The target is a DinB family protein from a Trueperaceae bacterium.

Target sequence: MDTLPDGYRYRGARALVILHERHMRHFLRIWHDADAADIALPETPDEDYASRAALLRHVLRAAGRYLVWTSEQLGLPDPAIEEPPEAEAIAEGADAYLEHVLERWRTPLADVPEERFGDRTYPVWGVSSTIEGVLEHAVVHPLRHTFQLEELLADRLT

Starting binder sequence: MTNEELLKEIRKISRKILREGDKMSDEEIRALVEKANKLLKKIDYSDKNASFNLGFIVAKLAGHRELLAELFEEQAKIIYDRRKKVWGW

Predicted starting complex, target first:
Amino acid sequence: MDTLPDGYRYRGARALVILHERHMRHFLRIWHDADAADIALPETPDEDYASRAALLRHVLRAAGRYLVWTSEQLGLPDPAIEEPPEAEAIAEGADAYLEHVLERWRTPLADVPEERFGDRTYPVWGVSSTIEGVLEHAVVHPLRHTFQLEELLADRLT
Amino acid sequence: MTNEELLKEIRKISRKILREGDKMSDEEIRALVEKANKLLKKIDYSDKNASFNLGFIVAKLAGHRELLAELFEEQAKIIYDRRKKVWGW
Repeated sequence: MDTLPDGYRYRGARALVILHERHMRHFLRIWHDADAADIALPETPDEDYASRAALLRHVLRAAGRYLVWTSEQLGLPDPAIEEPPEAEAIAEGADAYLEHVLERWRTPLADVPEERFGDRTYPVWGVSSTIEGVLEHAVVHPLRHTFQLEELLADRLT
Repeated sequence: MTNEELLKEIRKISRKILREGDKMSDEEIRALVEKANKLLKKIDYSDKNASFNLGFIVAKLAGHRELLAELFEEQAKIIYDRRKKVWGW
């Protein structure tokens, strides 16, 4: 198993990449548990919750989008993250796709100096945020969906 | 305090842990995180900027302390519960 380089200029960025990987892997494990248990998602108008496959695709696609957006703002090369499989194929392709995304996350931020992560705000997805704020959101996003699935699994057992 | 002021204070705590955490005891870190958690509970989560920009309090795994991973998950749960009440799932 490859580890992240020790040579990150900003230790906070390295920590965020480590947490992102941890939370993405945990989410995928919990998603498989929820799928095996045939957990029904609550009905909402949000299409990301239309099915377990839609939710999975949403989380995996978002992980790529956070890095692509960040790379654009920092003037870094495009991380070349492929689109995820469509919802009909995502359950079978998710493990391989996650490894692709996590591999692309490993190095782009390593040489970025600390000040770039908080030096200015950017318009992003209807809000205003720093680079660090977007990365913090990237780390929390899969964890939020893990909490949702864990609640549903726990409710099934009570 | 405004959401902007709350986030600024939360980020000060996060940066203190990031820069000085290797020299802090577990008890000192817990106290700082608890202070930040009280601030997180004051955020008005109907504000989309604040909801998106939730201060990352335990910013690093420097030293790779299991305590920091635990405390971050607790903070994320506070944020999750509060956001869920305003925005739903």

Every structure here is computed, and every change in binding is a prediction, not a measurement.

The starting design serves as the first working design. Suppose a variant carries two mutations, asparagine 53 to histidine on helix 3 and glutamate 73 to aspartate on helix 5. Does it bind better or worse?

Result: Predicted binding is weaker, so the working design stays as it is. The binder's Asn53 hydrogen-bonds to the backbone of the target's Ser128 and to Ser129. His53 keeps the first bond and still rests against Ser129, but loses the second bond. Asp73 also gives up a slight touch on the target's Leu143, perhaps because its side chain is shorter. The two effects cannot be separated.

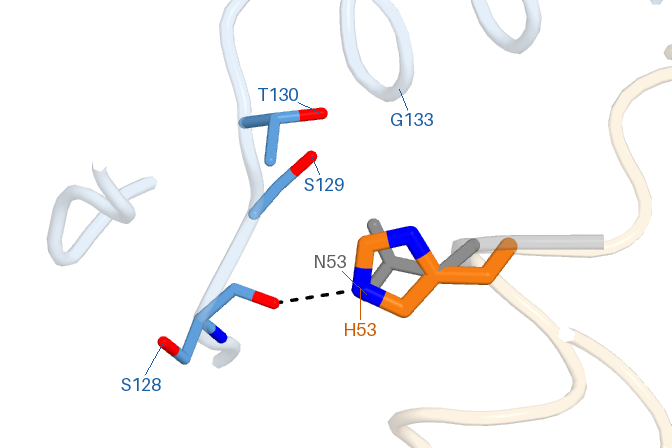
Asparagine 53 to histidine, with the old side chain in gray, the new one in orange and the target's Ser128, Ser129, Thr130 and Gly133 in blue. Here and below, any dashes link polar atoms that lie close in one sampled model; the text counts only contacts that most of the models share.

The next variant changes leucine 18 to isoleucine on helix 1 and lysine 60 to alanine on helix 4. What happens to the predicted binding?

Result: It is about the same, and neither mutation is carried forward. Leu18 sits against the target's Tyr10 and Gly12; Ile18 keeps both and adds Arg11. Lys60 has only light contact with Arg11 and Ala15, while Ala60 rests on Arg11. Leucine and isoleucine are similar in size and greasiness, which may be why the swap costs so little.

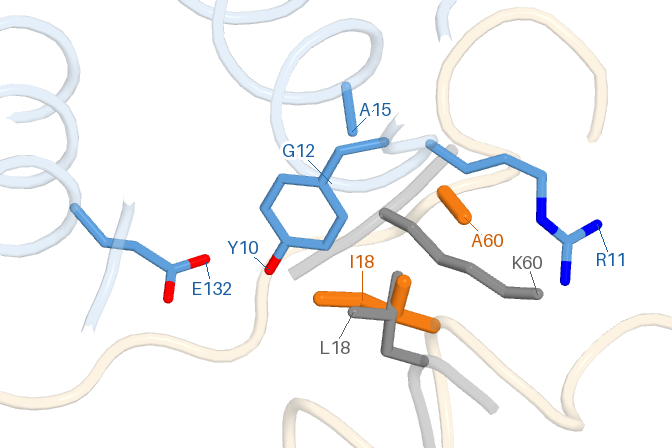
Leucine 18 to isoleucine and lysine 60 to alanine, near the target's Tyr10, Arg11, Gly12, Ala15 and Glu132.

Now take a single mutation, isoleucine 57 to alanine, in a loop of the binder. Should it matter?

Result: This variant is more likely to bind, by the model, and becomes the working design. Neither Ile57 nor Ala57 has a steady contact with the target. The one difference at the interface is that the binder's Leu54 now reaches the target's Val140. That is a thin explanation, and the contacts don't really account for the gain.

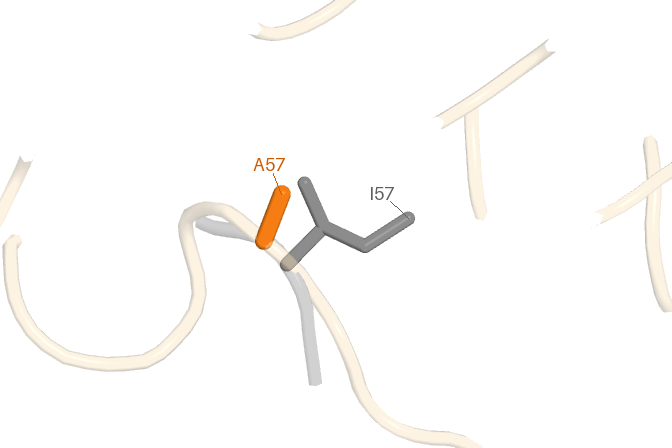
Isoleucine 57 to alanine, at a spot where no target residue is close enough to be drawn.

Two mutations on helix 5 come next: alanine 76 to phenylalanine and arginine 83 to glutamine. Does the pair help or hurt?

Result: A predicted gain, and both mutations are carried forward. Ala76 touches only the target's Phe147, whereas Phe76 covers Val140, Leu143, Arg144 and Phe147. Arg83 sits near the target's Arg144, like charge beside like charge; Gln83 hydrogen-bonds to it instead. Some contacts disappear, including a salt bridge from the binder's Arg11 to the target's Glu136. Greater greasy coverage and the relief of a charge clash probably both contribute, in unknown shares.

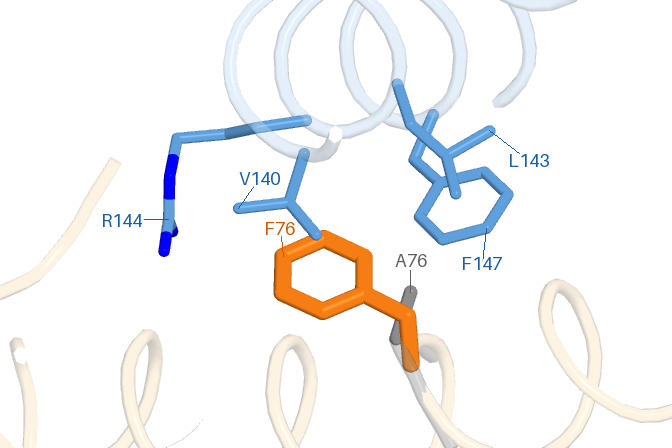
Alanine 76 to phenylalanine, beside the target's Val140, Leu143, Arg144 and Phe147.

What if the working design takes alanine 62 to methionine on helix 4, lysine 77 to valine on helix 5 and tryptophan 89 to tyrosine in the end loop?

Result: Predicted binding is weaker, and the working design is kept. Met62 adds the target's Arg22 to the contact with Leu19, and Val77 still touches Phe147. Trp89 lies against Pro42, Tyr49, Gln148 and Leu152. Tyr89 keeps the first two, loses side-chain packing on the others, and picks up Thr44 and a hydrogen bond to Asp46. Elsewhere, the binder's Glu66 loses its salt bridge with Arg22. The smaller aromatic ring may cover less of this surface, but three mutations share the loss.

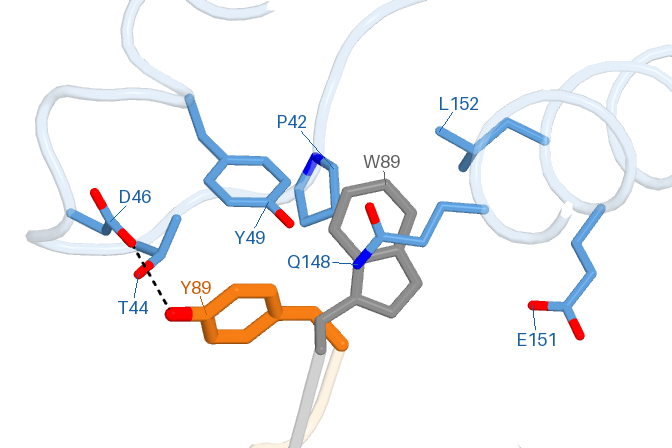
Tryptophan 89 to tyrosine, with the target's Pro42, Thr44, Asp46, Tyr49, Gln148, Glu151 and Leu152.

Consider aspartate 22 to tryptophan on helix 1, with phenylalanine 76 to tryptophan and lysine 84 to arginine on helix 5. Is a larger aromatic at two positions an advantage?

Result: This variant is less likely to bind, by the model, and is set aside. Asp22 makes a salt bridge with the target's Arg11, and Trp22 finds no steady contact in its place. Trp76 keeps Val140, Leu143 and Phe147 but not Arg144. Arg84 preserves the salt bridge that Lys84 makes with Glu151. The lost charge pair at position 22 is a likely part of the cost, though the mutations are not tested apart.

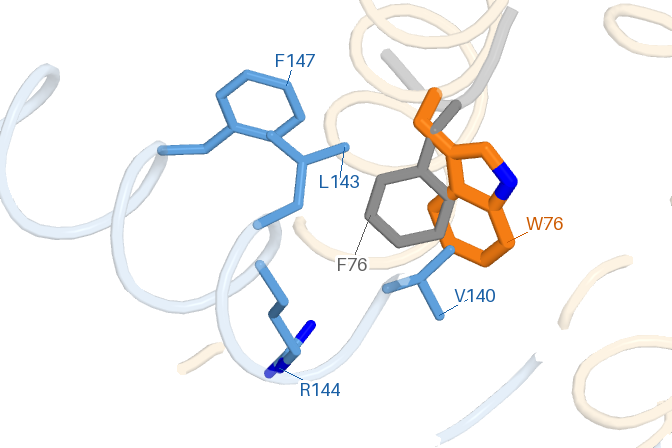
Phenylalanine 76 to tryptophan, near the target's Val140, Leu143, Arg144 and Phe147.

Another variant has asparagine 49 to methionine and asparagine 53 to tyrosine on helix 3, plus phenylalanine 56 to serine in the loop that follows. How does it compare with the working design?

Result: It compares poorly, with weaker predicted binding, and the working design does not change. Asn49 touches the target's Val127 and hydrogen-bonds to the backbone of Ser128; Met49 does neither. Asn53 also bonds to that backbone and to Ser129, and Tyr53 has no steady contact. Phe56 rests on Glu136, which Ser56 only grazes. Swapping polar side chains for a greasy one and a bulky one plausibly disrupts this hydrogen-bonding patch, but no single mutation can be blamed.

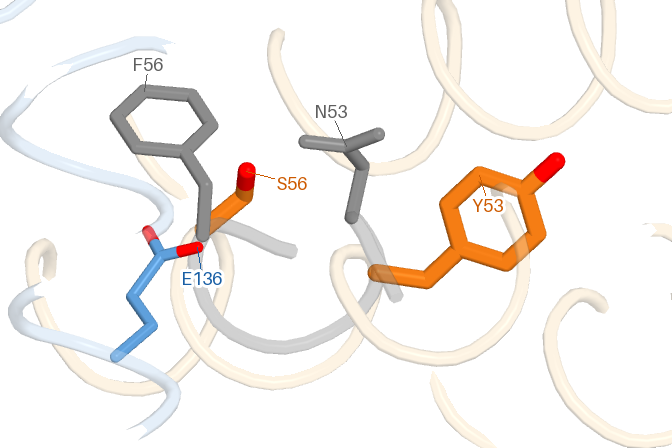
Asparagine 53 to tyrosine and phenylalanine 56 to serine, with the old binder laid onto the new pose and the target's Glu136 drawn.

Now a single mutation on helix 5: tyrosine 80 to asparagine. How much does one side chain count here?

Result: A great deal: there is a large predicted loss, and Tyr80 stays. Tyr80 covers the target's Arg144, Phe147, Gln148 and Glu151 and hydrogen-bonds to Glu151. Asn80 is left with a hydrogen bond to Arg144. As the only mutation, it carries the whole effect, most likely because a small polar group cannot replace a broad aromatic ring.

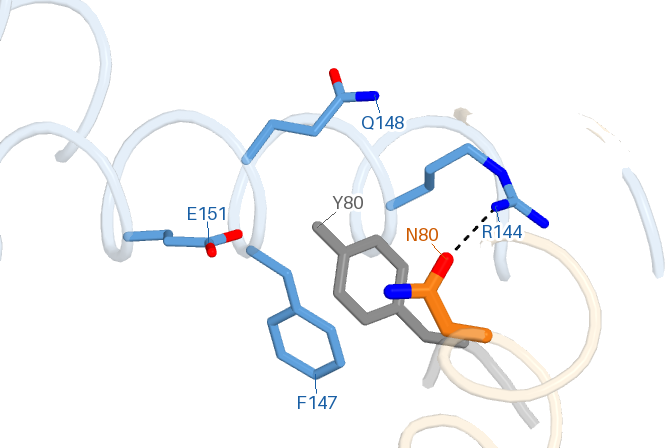
Tyrosine 80 to asparagine, among the target's Arg144, Phe147, Gln148 and Glu151.

Would a greasy side chain do better there? This variant has tyrosine 80 to leucine, along with leucine 18 to isoleucine and glutamate 73 to alanine.

Result: Predicted binding is again much weaker, and nothing is carried forward. Leu80 holds on to Arg144 and Phe147 but loses Gln148, Glu151 and the hydrogen bond. Ala73 drops the contacts Glu73 makes with Leu143 and Phe147, while Ile18 keeps its neighbors. The binder's Arg11 and Arg15 gain salt bridges with target glutamates, yet these do not make up the difference. Leucine lacks tyrosine's ring and hydroxyl, a probable factor, though the loss is shared with the other mutations.

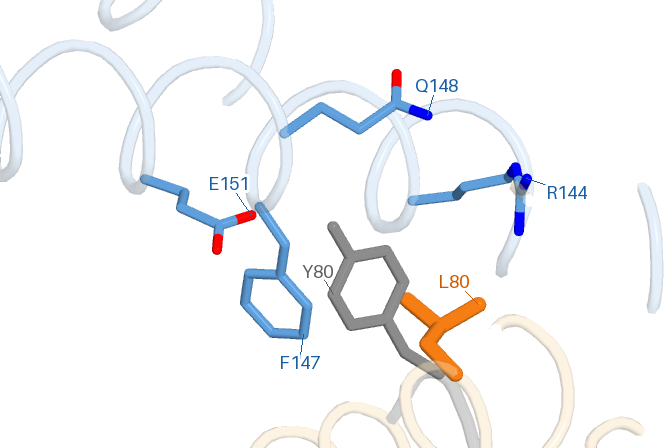
Tyrosine 80 to leucine, with the target's Arg144, Phe147, Gln148 and Glu151.

What does asparagine 49 to glutamate do on its own?

Result: Very little, since predicted binding is about level, and the working design keeps Asn49. Glu49 still touches the target's Val127 and hydrogen-bonds to the backbone of Ser128, and it also packs against Ser128. Both side chains are polar and can make that bond, which fits the even outcome.

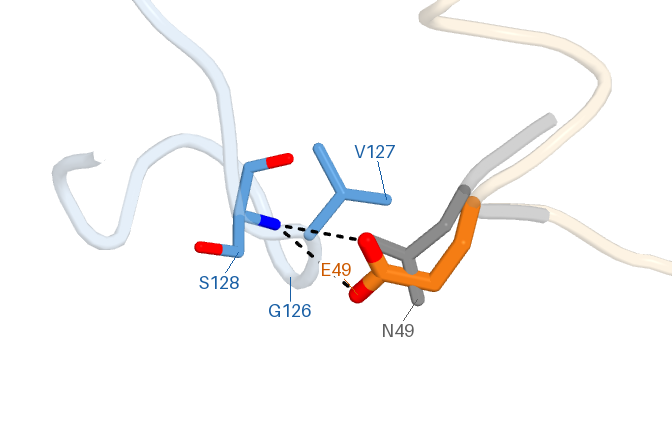
Asparagine 49 to glutamate, beside the target's Gly126, Val127 and Ser128.

Keep asparagine 49 to glutamate and add glycine 63 to tyrosine on helix 4. Does the addition change the answer?

Result: Yes, this variant is less likely to bind, by the model, and is not adopted. Glu49 behaves as it does alone, so the loss points to position 63. Gly63 merely brushes the target's Ile18, while Tyr63 packs on Ala15 and Ile18 and hydrogen-bonds to Arg11. The contacts look richer, so they don't explain the result; crowding by the much larger side chain is one possibility.

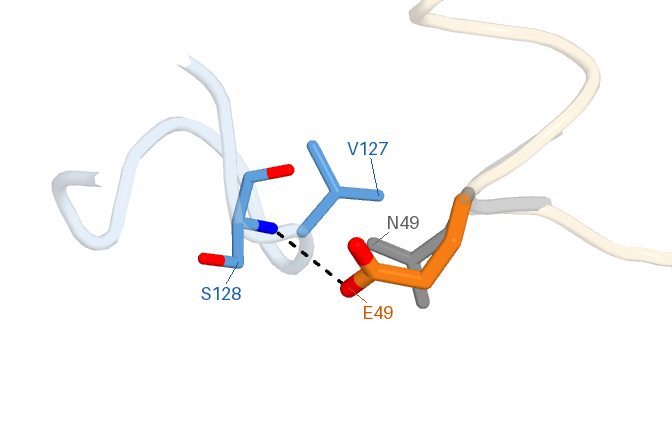
Asparagine 49 to glutamate in the variant that also changes glycine 63, with the target's Val127 and Ser128.

Three mutations on helix 5 follow: alanine 69 to valine, glutamate 73 to leucine and phenylalanine 76 to leucine. Do more greasy side chains strengthen the contact?

Result: Not by this prediction, which shows a large loss; the working design stands. Leu76 keeps Val140, Leu143 and Phe147 but gives up Arg144. Leu73 trades Phe147 for His23 while keeping Leu143, and Val69 loosens its hold on Arg22. The loss of the aromatic ring at position 76 may matter, but the three mutations are not separated.

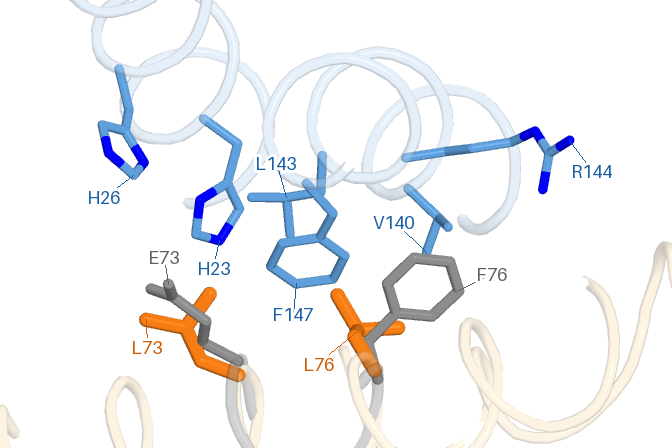
Phenylalanine 76 to leucine and glutamate 73 to leucine, near the target's His23, His26, Val140, Leu143, Arg144 and Phe147.

How does the working design respond to histidine 64 to phenylalanine, on helix 4?

Result: With no clear change in predicted binding, so His64 is retained. His64 lightly touches the target's Arg11 and Arg14, whereas Phe64 packs on Ile18 and Leu19. The binder's Arg11 also regains its salt bridge with Glu136. Greasy contact seems to substitute adequately for the light polar one, without adding anything the model rewards.

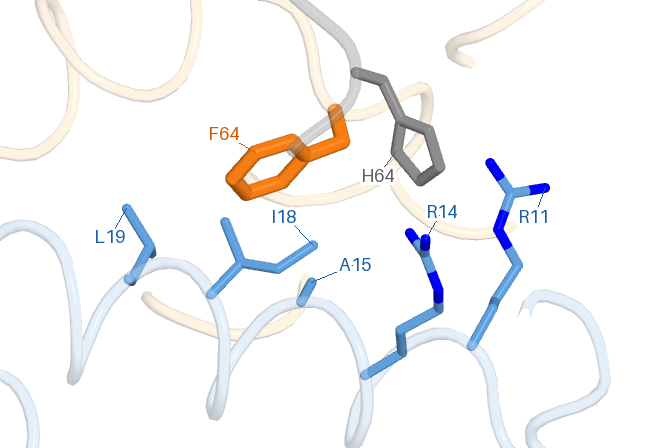
Histidine 64 to phenylalanine, around the target's Arg11, Arg14, Ala15, Ile18 and Leu19.

Asparagine 53 to aspartate is a small change in size but adds a negative charge. What happens when it is paired with lysine 84 to tyrosine?

Result: Predicted binding is weaker, and both mutations are dropped. Asp53 loses the hydrogen bonds to Ser129 and to the backbone of Ser128. Tyr84 has no steady contact, so the salt bridge between Lys84 and the target's Glu151 goes too. Losing a positive charge opposite a glutamate is a plausible cost, but either mutation could be responsible.

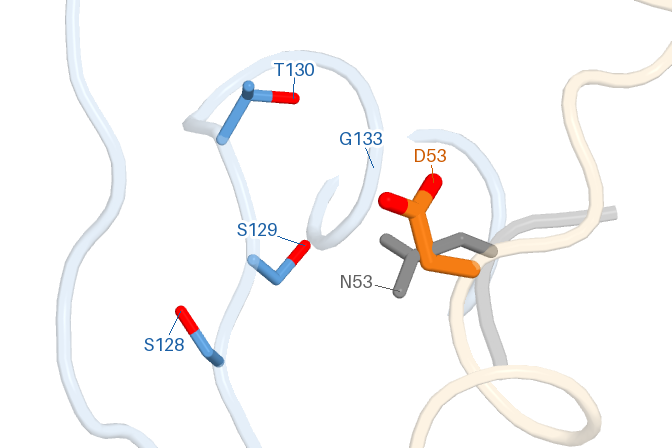
Asparagine 53 to aspartate, with the target's Ser128, Ser129, Thr130 and Gly133.

Can a positive charge serve at position 80? This variant has tyrosine 80 to lysine, with leucine 61 to alanine and alanine 69 to valine.

Result: The model gives a predicted loss, and the working design remains. Lys80 touches only Phe147, without the cover over Arg144, Gln148 and Glu151 or the hydrogen bond to Glu151. Val69 adds Leu19 to its contact with Arg22, and position 61 has little contact either way. A flexible charged chain probably replaces an aromatic ring badly here, though the mutations come together.

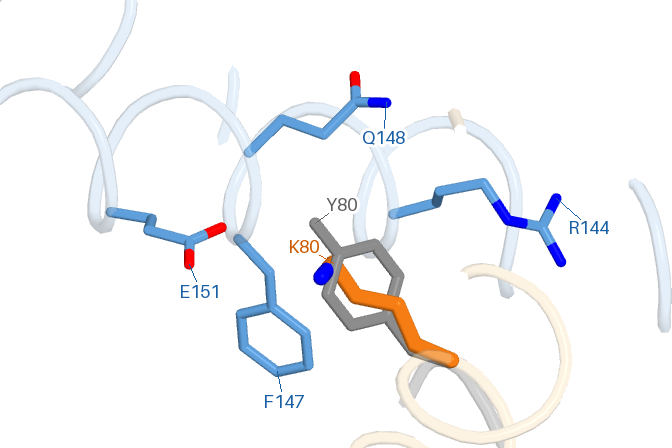
Tyrosine 80 to lysine, among the target's Arg144, Phe147, Gln148 and Glu151.

Next come leucine 40 to isoleucine on helix 2, lysine 60 to serine on helix 4 and lysine 77 to arginine on helix 5. Better or worse?

Result: Better: predicted binding is stronger, and all three mutations enter the working design. Position 40 has no steady target contact before or after. Lys60 gives up a salt bridge with Glu136, and Ser60 instead packs on Gly12 and hydrogen-bonds to Glu132. Arg77 keeps the contact with Phe147 and adds salt bridges with Glu150 and Glu151. New charge pairing at position 77 is a reasonable explanation, but the credit cannot be assigned.

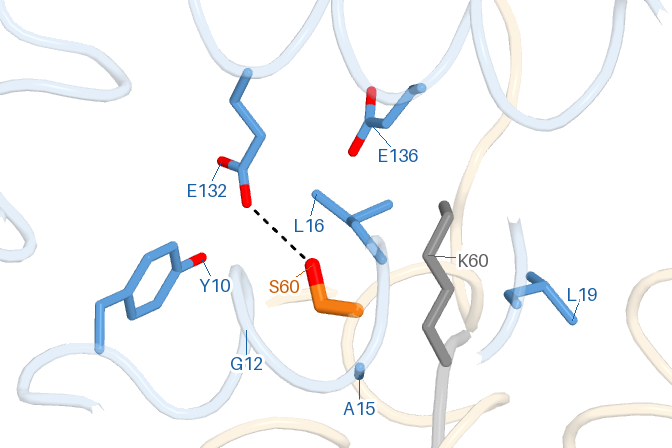
Lysine 60 to serine, near the target's Tyr10, Gly12, Ala15, Leu16, Leu19, Glu132 and Glu136.

In this updated background, does asparagine 49 to glutamate behave differently?

Result: No, predicted binding is about the same, and Asn49 stays. Glu49 again holds Val127 and the backbone of Ser128. The hydrogen bonds from Ser60 to Glu132 and from His64 to the backbone of Arg11 disappear, apparently without a clear penalty.

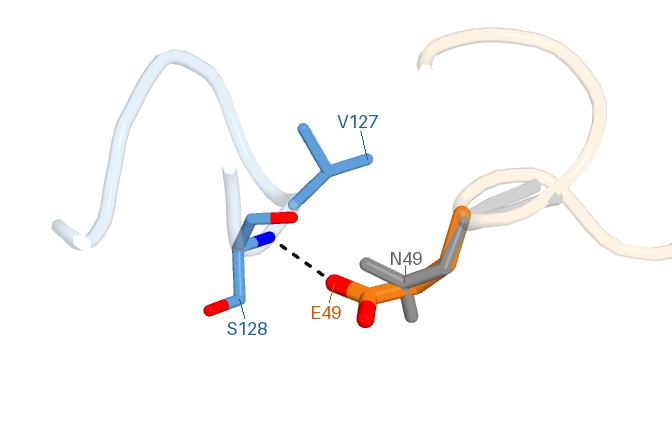
Asparagine 49 to glutamate in the updated design, with the target's Val127 and Ser128.

And if glycine 63 to tyrosine joins asparagine 49 to glutamate in this background?

Result: The variant is less likely to bind, by the model, and the working design is unchanged. Tyr63 packs on the target's Ile18, where Gly63 only skims Ala15, Ile18 and Leu19. The same polar contacts vanish as with Glu49 alone, so they don't explain the extra loss. Bulk at position 63 again looks like the likelier cause.

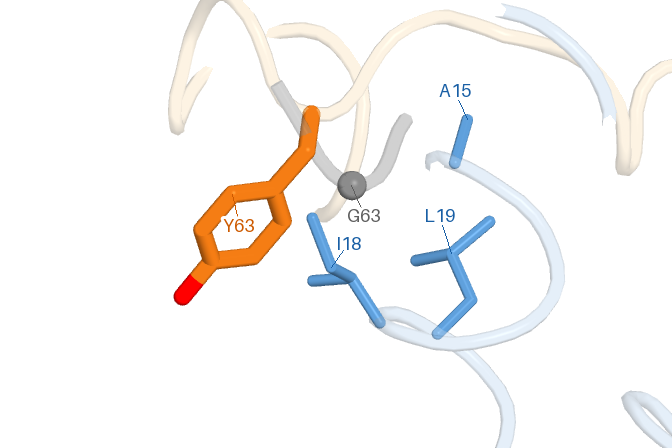
Glycine 63 to tyrosine, beside the target's Ala15, Ile18 and Leu19.

The best design is therefore the one that carries alanine 57, phenylalanine 76, glutamine 83, isoleucine 40, serine 60 and arginine 77. Its predicted gain over the starting design is large.

Final binder sequence: MTNEELLKEIRKISRKILREGDKMSDEEIRALVEKANKLIKKIDYSDKNASFNLGFAVASLAGHRELLAELFEEQFRIIYDRQKKVWGW

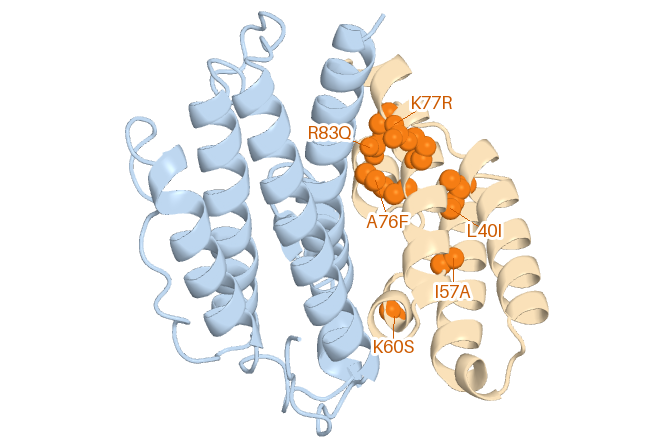
The whole final complex, with the target in pale blue, the binder in pale orange and the side chains that differ from the start as orange spheres.

What do the predictions favor in a binder for this target? Above all, a tyrosine at position 80, over Arg144, Phe147, Gln148 and Glu151. Asparagine alone costs a great deal there, and leucine and lysine also appear in weaker variants. Beside it, phenylalanine at 76 arrives with a gain, while tryptophan and leucine each appear in losing combinations. Tryptophan at 89 is best kept, though tyrosine is tried only in company.

The target's glutamates suit positive partners: Arg77 facing Glu150 and Glu151, and Lys84 facing Glu151. Near the target's Arg11, Asp22 offers the opposite charge. The evidence for each comes from combined mutations.

Around Ser128 and Ser129, small polar side chains fit. Asn53 is worth keeping, since histidine, tyrosine and aspartate all occur in weaker variants, and position 49 accepts asparagine or glutamate. On helix 4, position 64 tolerates histidine or phenylalanine, but glycine 63 is better left small. The things to avoid are losing the ring at 80, putting bulk at 63, and assuming that more contacts always mean stronger predicted binding.